Client: This site poses a mixed chemical problem. Aromatic and aliphatic side chains lie beside glycine-rich loops, exposed backbone, and both lysines and acidic residues. What should a nanobody place against each? The target is Immunity protein 8 of a polymorphic toxin system, from Roseibium.

Target sequence: MTGKLYVVRWEFSYAGNGFQPIFDIREIPPADDLTMLARLTINDTGKFYGDDFGITILCGRDRYNVRQSGKQKASWKFIKCERFDPDEVEAQILALVDRCASDRFEQWMDCLRKHFNWEYEGMKPAPY

Starting nanobody: QVQLQESGGGLVQAGGSLRLSCAASGSIFTPDVMGWYRQAPGKQRELVAHSFLGDITNYADSVKGRFTISRDNAKNTVYLQMNSLKPEDTAVYYCNAKEYRNQFLKYNYWGQGTQVTVSS

Here is the predicted structure of the unmutated complex.
């Protein structure tokens, strides 16, 4: 590997609890159907800072019940699962992050923005 | 500014039905999540039902099979059909709407609440 990426903070919120923040995926009950938003802080230093990246997890029937308002949400990124297994979902997220590993900032940032929704996506830099 | 206005609450006998409505007014937007919470005296506010992206619905276990959430996108209104009401359903019911940007919560709006009272 030519570099390493670290997920230094995990935040989840799922539909079943009204999208209240949870910081350990294993606190989310096992379920056949699940809608969950994940917010990851990722960097190449392992220090406790960095940009946030989002992805939505849809398991079971929720994979098919999402309104095809994807025209308005075309930029959203999804992981689809047959059923919710917290260990498998965490492993899938980490695998996506690890695939983006590079010792060049531009390369790993561009890769992360393909697989996740960057918090500043589409925003202009602040004036001055 | 967005305002949420609930209606349809009231007093009903056990076994009866009510239909709550919540209309969004103000800025034009299509919330990603709309739904209902309730709070009984001396208890924490709890989720009753909501929909995500208009299609994915979730219900508290205590109301499954009795309550149905639905939405009229043309009127920007969410409904809660409450059937087979029990005294333990007595609470103030609050409409909630959430809007996300880049999959991050941007806005979280609450209505002022409507009282539902179920007599035995």
């Amino acid at each position: 590997m030519t570099g390493k990426l670290y997920v230094v903070r995990w935040e989840f919120s799922y539909a079943g609890n009204g999208f209240q923040p949870i910081f350990d995926i294993r606190e989310i009950p096992p379920a056949d159907d699940l809608t969950m938003l994940a917010r990851l802080t990722i960097n190449d230093t392992g220090k406790f800072y960095g940009d946030d990246f989002g992805i939505t997890i849809l398991c079971g029937r929720d994979r098919y019940n999402v309104r095809q308002s994807g025209k308005q949400k075309a930029s959203w990124k999804f992981i689809k699962c047959e059923r919710f297994d917290p260990d498998e979902v965490e492993a899938q997220i980490l695998a996506l992050v690890d695939r983006c590993a590079s010792d060049r900032f531009e390369q790993w940032m561009d890769c992360l923005r393909k697989h996740f929704n960057w918090e500043y996506e589409g925003m202009k830099p602040a004036p001055y | 500014q967005v305002q949420l206005q609930e209606s349809g609450g009231g007093l009903v006998q056990a076994g009866g039905s009510l239909r709550l409505s919540c209309a969004a007014s103000g800025s034009i937007f299509t919330p990603d999540v709309m739904g209902w919470y309730r709070q009984a005296p001396g208890k924490q506010r709890e989720l009753v039902a909501h929909s995500f992206l208009g299609d994915i619905t979730n219900y508290a276990d205590s109301v499954k099979g009795r309550f149905t959430i639905s939405r009229d996108n043309a009127k920007n209104t969410v409904y809660l059909q409450m059937n087979s009401l029990k005294p333990e359903d007595t609470a103030v019911y609050y409409c909630n709407a959430k809007e996300y940007r880049n999959q991050f919560l941007k806005y979280n709006y609450w209505g002022q609440g409507t009282q539902v009272t179920v007599s035995s």

Consultant: Nothing here has been measured: the structures and the binding effects are all computational predictions. Numbering runs sequentially along each chain, not by an antibody scheme. The starting nanobody is the first parent sequence, and an edit enters the parent only if predicted binding improves.

Client: Trial 1 makes D32S/Y100R, in CDR1 and CDR3. What happens?

Consultant: The pair is computed to be strongly unfavorable, so the parent sequence stays. In the parent, D32 forms a salt bridge with target K73, and Y100 packs against L37 and W76. The model finds no settled placement for S32 or R100. Swapping an aromatic for a positive charge near K73 may hurt, but the two edits cannot be separated.

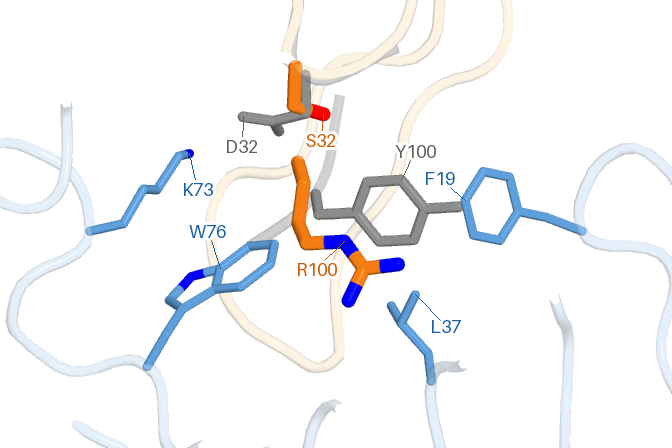
Close-up of D32S/Y100R laid onto the parent's pose, old side chains gray, new ones orange, and target F19, L37, K73 and W76 blue. Throughout, dashed lines are the polar contacts of just the one model drawn; a bond that most other predictions lack is treated as absent in the text.

Client: Trial 2 makes N102R/F104H, both in CDR3. How does it fare?

Consultant: Predicted binding is greatly reduced, and neither edit is kept. The parent's N102 side chain hydrogen-bonds to the backbone of E119 and E121, while F104 packs against R39, D52, F53, G54 and E119. Neither replacement is placed reliably. One inference is that the more polar histidine suits F104's surroundings poorly, though N102R may share the blame.

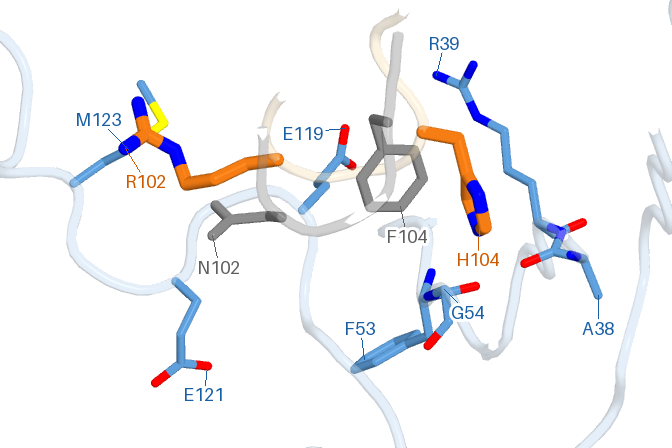
Close-up of N102R/F104H laid onto the parent's pose, with target A38, R39, F53, G54, E119, E121 and M123.

Client: Trial 3 makes K98Q/Q103V, again in CDR3. What is the result?

Consultant: Predicted binding is improved, and both edits enter the parent sequence. K98 sits only at the edge of G18; Q98 stays peripheral, near G18 and F19. Q103 packs against I55, W76 and N117, and its side chain hydrogen-bonds to T56 and the backbone of K77. V103 gives up those bonds, packs against L37, G54, W76 and N117, and hydrogen-bonds to R39 through its own backbone. A small nonpolar side chain plausibly suits L37 and W76, but the gain belongs to the pair.

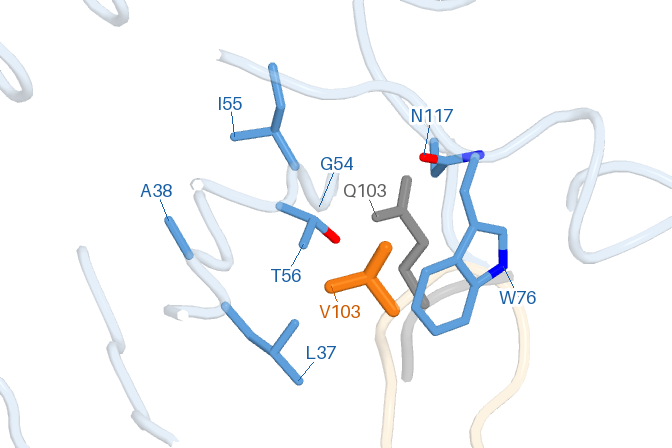
Close-up of Q103V, with target L37, A38, G54, I55, T56, W76 and N117.

Client: Trial 4 makes D55T/F104Y, in CDR2 and CDR3. Does the model accept it?

Consultant: No, the modelled interaction gets much weaker, and the parent sequence is unchanged. D55 packs against N65 and forms a salt bridge with R67; F104 holds its contacts from R39 to E119. Neither new residue has a dependable position. Threonine cannot replace D55's charge, but this trial alone does not show which edit does the damage.

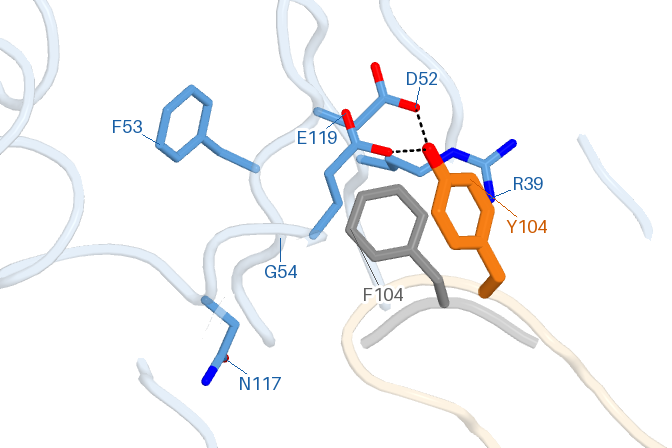
Close-up of F104Y, with target R39, D52, F53, G54, N117 and E119.

Client: Trial 5 makes V103L, in CDR3. Which way does it go?

Consultant: Predicted binding is weaker, so V103 stays. L103 keeps the backbone hydrogen bond to R39 and the packing on G54, W76 and N117, but trades L37 for I55. D32 and L53 gain contact with W76, while F104 loses G54. Since both side chains are nonpolar, the likelier problem is leucine's extra size.

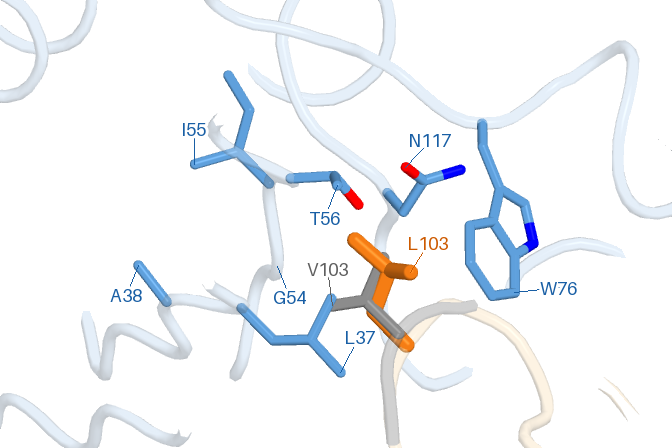
Close-up of V103L, with target L37, A38, G54, I55, T56, W76 and N117.

Client: Trial 6 makes N58W, in CDR2. What does it do?

Consultant: It is computed to be favorable, and W58 joins the parent sequence. N58 packs against A15 alone; W58 covers both A15 and G16. Elsewhere, F52 regains L37, and the Q98 side chain hydrogen-bonds to the backbone of G18. A broad aromatic surface probably suits this loop, whose small residues offer little side chain to grip.

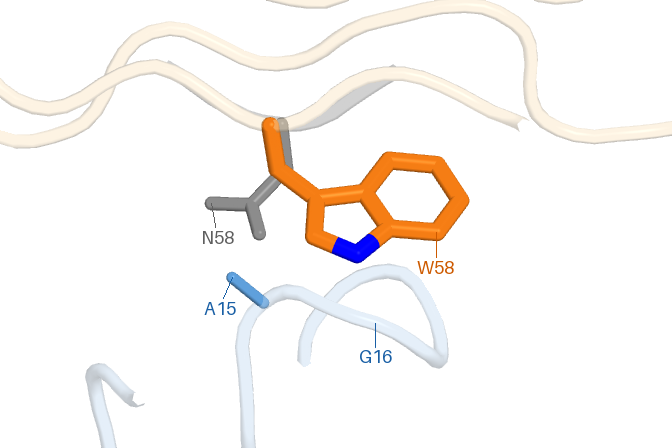
Close-up of N58W, with target A15 and G16.

Client: Trial 7 makes L53G, also in CDR2. What follows?

Consultant: The modelled interface deteriorates badly, and L53 is retained. In the parent, L53 packs against K73. Glycine has no side chain to do that, and the model offers no reliable placement for it. Lost nonpolar contact is a reasonable explanation, perhaps with added loop flexibility.

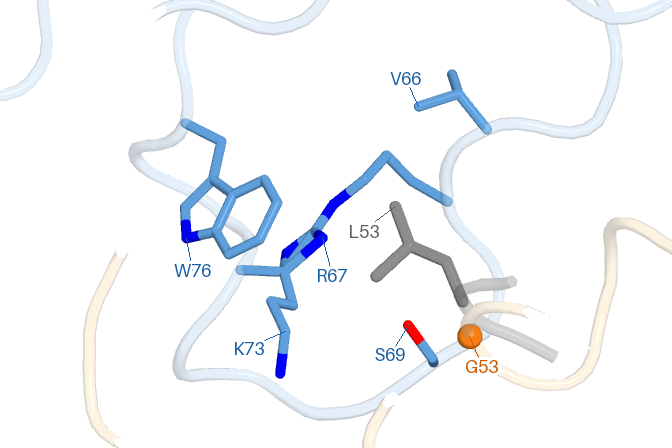
Close-up of L53G, with target V66, R67, S69, K73 and W76.

Client: Trial 8 makes H50N/Y100L, in CDR2 and CDR3. What is the verdict?

Consultant: Predicted binding is stronger, and both edits are carried forward. H50 packs against G18 and F19, whereas the N50 side chain hydrogen-bonds to the backbone of A15. Y100 touches L37 and W76; L100 keeps only W76. Nearby, L53's backbone hydrogen-bonds to S69, and D55 shifts from R67 to S69, where its side chain bonds to the backbone. The polar contacts may outweigh the lost aromatic packing, but credit cannot be divided.

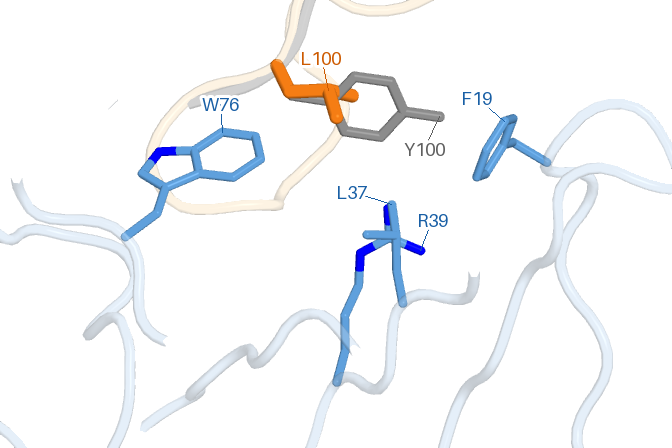
Close-up of Y100L, with target F19, L37, R39 and W76.

Client: Trial 9 makes F104Y by itself, in CDR3. How does it do?

Consultant: Predicted binding is much weaker, so F104 stays. F104 packs against R39, D52, F53, G54 and E119; Y104 keeps only R39 and G54. V103 also loses L37, W76 and its backbone hydrogen bond to R39. The added hydroxyl is the only chemical change, so this spot seems to tolerate extra polarity or size poorly.

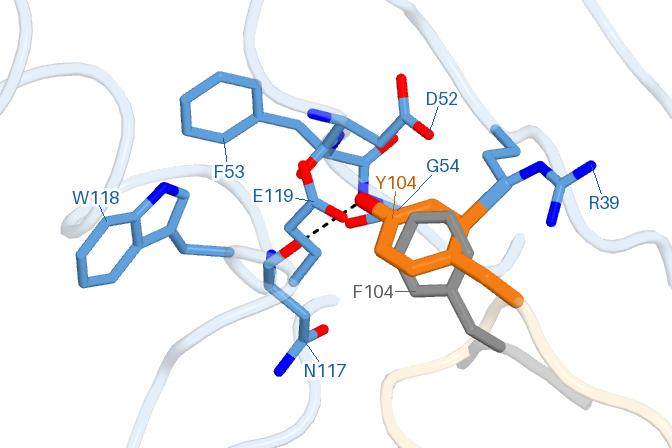
Close-up of F104Y, with target R39, D52, F53, G54, N117, W118 and E119.

Client: Trial 10 makes T30N, in CDR1. Is there an effect?

Consultant: Predicted binding is essentially unchanged, and the parent sequence keeps T30. The backbone of T30 hydrogen-bonds to K71, while N30 has no lasting contact with the target. That bond therefore appears to contribute little.

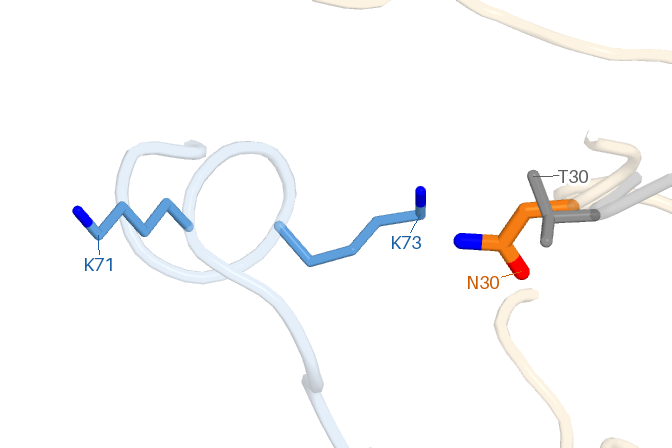
Close-up of T30N, with target K71 and K73.

Client: Trial 11 makes W58Y/L100E, in CDR2 and CDR3. Where does that lead?

Consultant: The pair is computed to be highly unfavorable, and neither edit is adopted. Y58 still packs against A15 and G16, as W58 does. E100 keeps W76 and adds a salt bridge with K73, while L105 gains F19 and L37. Against that, D55 loses its packing on S69, N102 its packing on E119, and V103 its contact with L37. Placing a charge beside W76 may cost more than the salt bridge returns, but W58Y could also contribute.

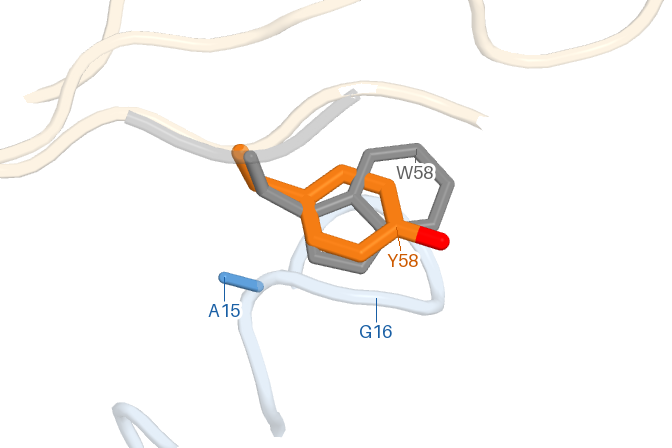
Close-up of W58Y, with target A15 and G16.

Client: Trial 12 makes N50H/W58D, both in CDR2. What does the model say?

Consultant: Predicted binding is sharply reduced, and the parent sequence stands. N50's hydrogen bond to the backbone of A15 gives way to H50 packing on A15 and T35. W58's packing on A15 and G16 disappears, and D58 lies close to the target's own D33. Y37 and L47 pick up contacts around A15 and G18, but F52 loses F19, I56 loses D62, and L53 loses its bond to S69. Repulsion between like charges is a likely factor, though not an isolated one.

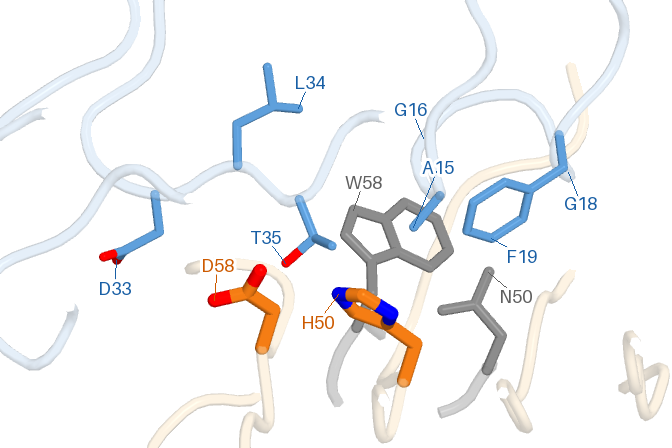
Close-up of N50H/W58D, with target A15, G16, G18, F19, D33, L34 and T35.

Client: Trial 13 makes D55E, in CDR2. Does the longer acid matter?

Consultant: Hardly: the modelled interaction stays about the same, and D55 remains. D55 packs against Q68 and S69, and its side chain hydrogen-bonds to the backbone of S69. E55 moves to N65, V66 and R67, bonding to the backbone of R67, while L53 loses its bond to S69. Either acid seems able to find a polar partner along this loop.

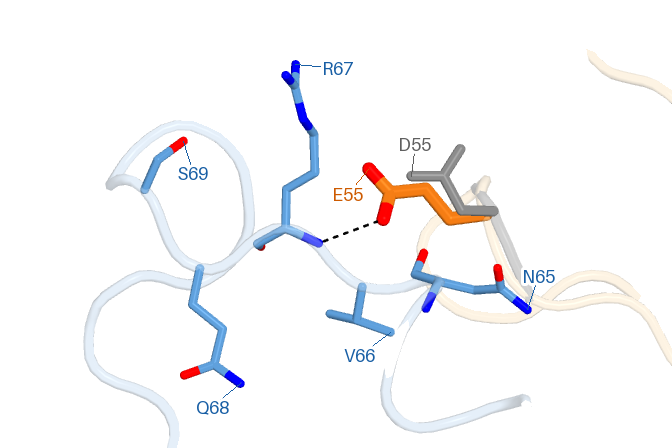
Close-up of D55E, with target N65, V66, R67, Q68 and S69.

Client: Trial 14 makes N102V, in CDR3. What changes?

Consultant: The modelled interface deteriorates, and N102 is kept. The N102 side chain hydrogen-bonds to the backbone of W118, E119 and E121, and packs against E119. V102 packs against W76 and N117 instead, and contacts from L53 and D55 to S69 also vanish. Valine's side chain cannot form hydrogen bonds, which probably explains much of the loss.

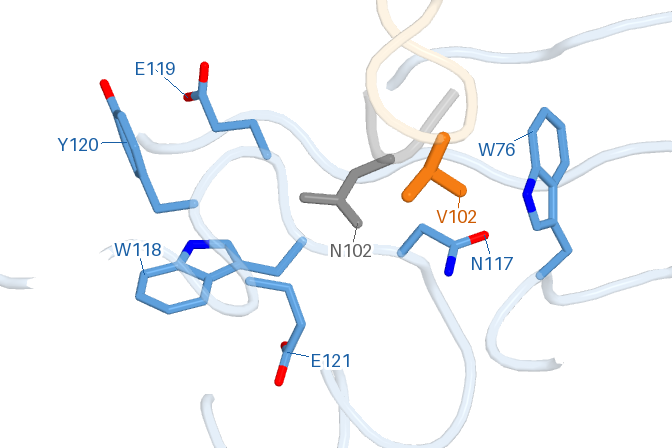
Close-up of N102V, with target W76, N117, W118, E119, Y120 and E121.

Client: Trial 15 makes N102H/F104T, both in CDR3. And the outcome?

Consultant: Predicted binding is reduced, leaving the parent sequence as it is. H102 hydrogen-bonds to E119 and packs against E119 and Y120, but the bonds to the target's backbone are gone. T104 has only marginal contact with R9 and D52, far less than F104 makes. The whole binder shifts: F52 loses L37, while L53 gains F78. Losing the aromatic ring may drive this, but N102H changes too.

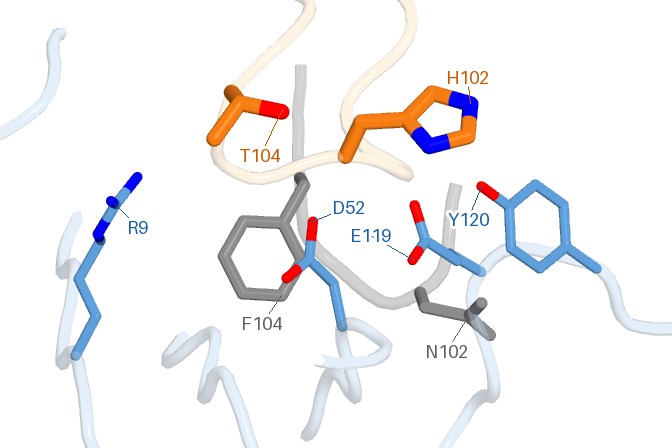
Close-up of N102H/F104T, the old binder laid onto the new pose, with target R9, D52, E119 and Y120.

Client: Trial 16 makes F52Y/L105F, in CDR2 and CDR3. Is it accepted?

Consultant: It is not; the pair is computed to be unfavorable. F52 packs against F19, T35, L37, T56 and W76. Y52 gains a hydrogen bond to T56 but loses L37 and W76. L105 makes only slight contact with R39, and F105 makes none that lasts. The binder shifts again, and S69 loses its bonds from L53 and D55. Tyrosine's polarity may suit the greasy surface less well, although L105F clouds the reading.

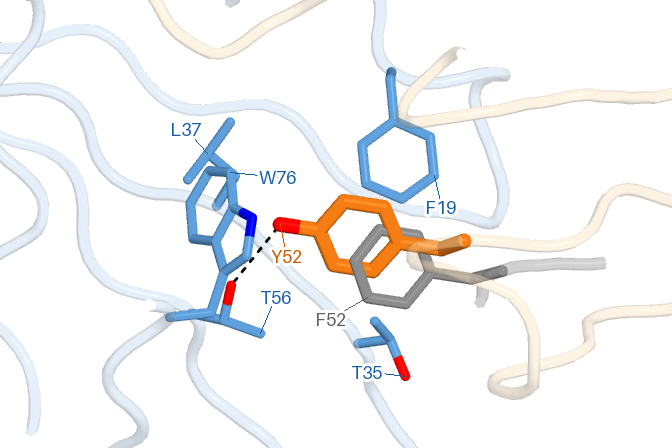
Close-up of F52Y, with target F19, T35, L37, T56 and W76.

Client: Trial 17 makes D32Q, in CDR1. What becomes of binding?

Consultant: Predicted binding is level with the parent sequence, so D32 stays. D32 forms salt bridges with K71 and K73; Q32 packs against W76 instead. L53 gains F78 but loses its bond to S69. The new contacts may offset the lost charge pairing.

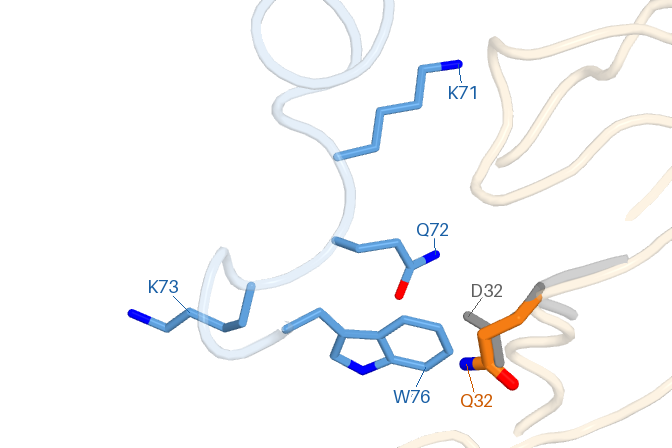
Close-up of D32Q, with target K71, Q72, K73 and W76.

Client: Which sequence is best overall?

Consultant: It is the parent sequence left standing after trial 17: the starting nanobody with H50N/N58W/K98Q/Y100L/Q103V. Its predicted binding is far stronger than the start's, and its interface is modelled with confidence.

Final sequence: QVQLQESGGGLVQAGGSLRLSCAASGSIFTPDVMGWYRQAPGKQRELVANSFLGDITWYADSVKGRFTISRDNAKNTVYLQMNSLKPEDTAVYYCNAQELRNVFLKYNYWGQGTQVTVSS

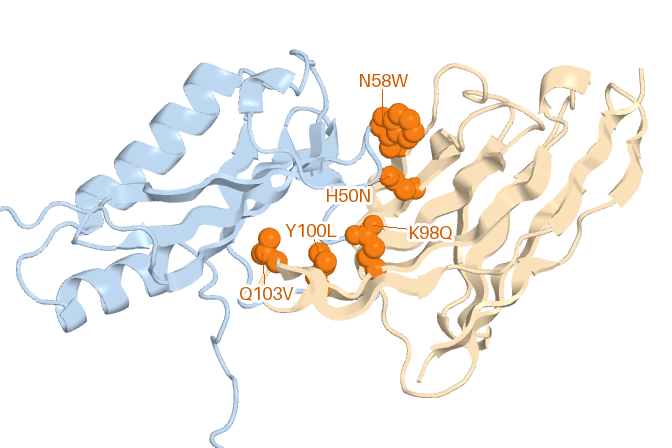
The whole final complex, target pale blue and binder pale orange, with side chains that differ from the start as orange spheres.

Client: What, then, does this target want from a binder?

Consultant: The predictions favor an aromatic, nonpolar F104 against R39, F53 and G54; tyrosine fails there even alone. Beside it, V103 suits L37, G54 and W76, and leucine is worse. N102 should keep a side chain that can hydrogen-bond to the backbone from W118 to E121; valine is a poor substitute.

In CDR2, L53 needs its nonpolar side chain, and W58 suits the small residues A15 and G16. F52 looks best left as phenylalanine, and N50 pairs well with the backbone of A15, but the evidence for both comes from paired edits. So does the case for L100 against W76, where both charged replacements, arginine and glutamate, sit in failing pairs.

Position 55 accepts either acid; threonine there is tested only alongside the harmful F104Y. Positions 30 and 32 look tolerant, since T30N and D32Q change little. What the predictions advise against is extra polarity at 104, extra bulk at 103, glycine at 53, and, more tentatively, an acid at 58 near the target's D33.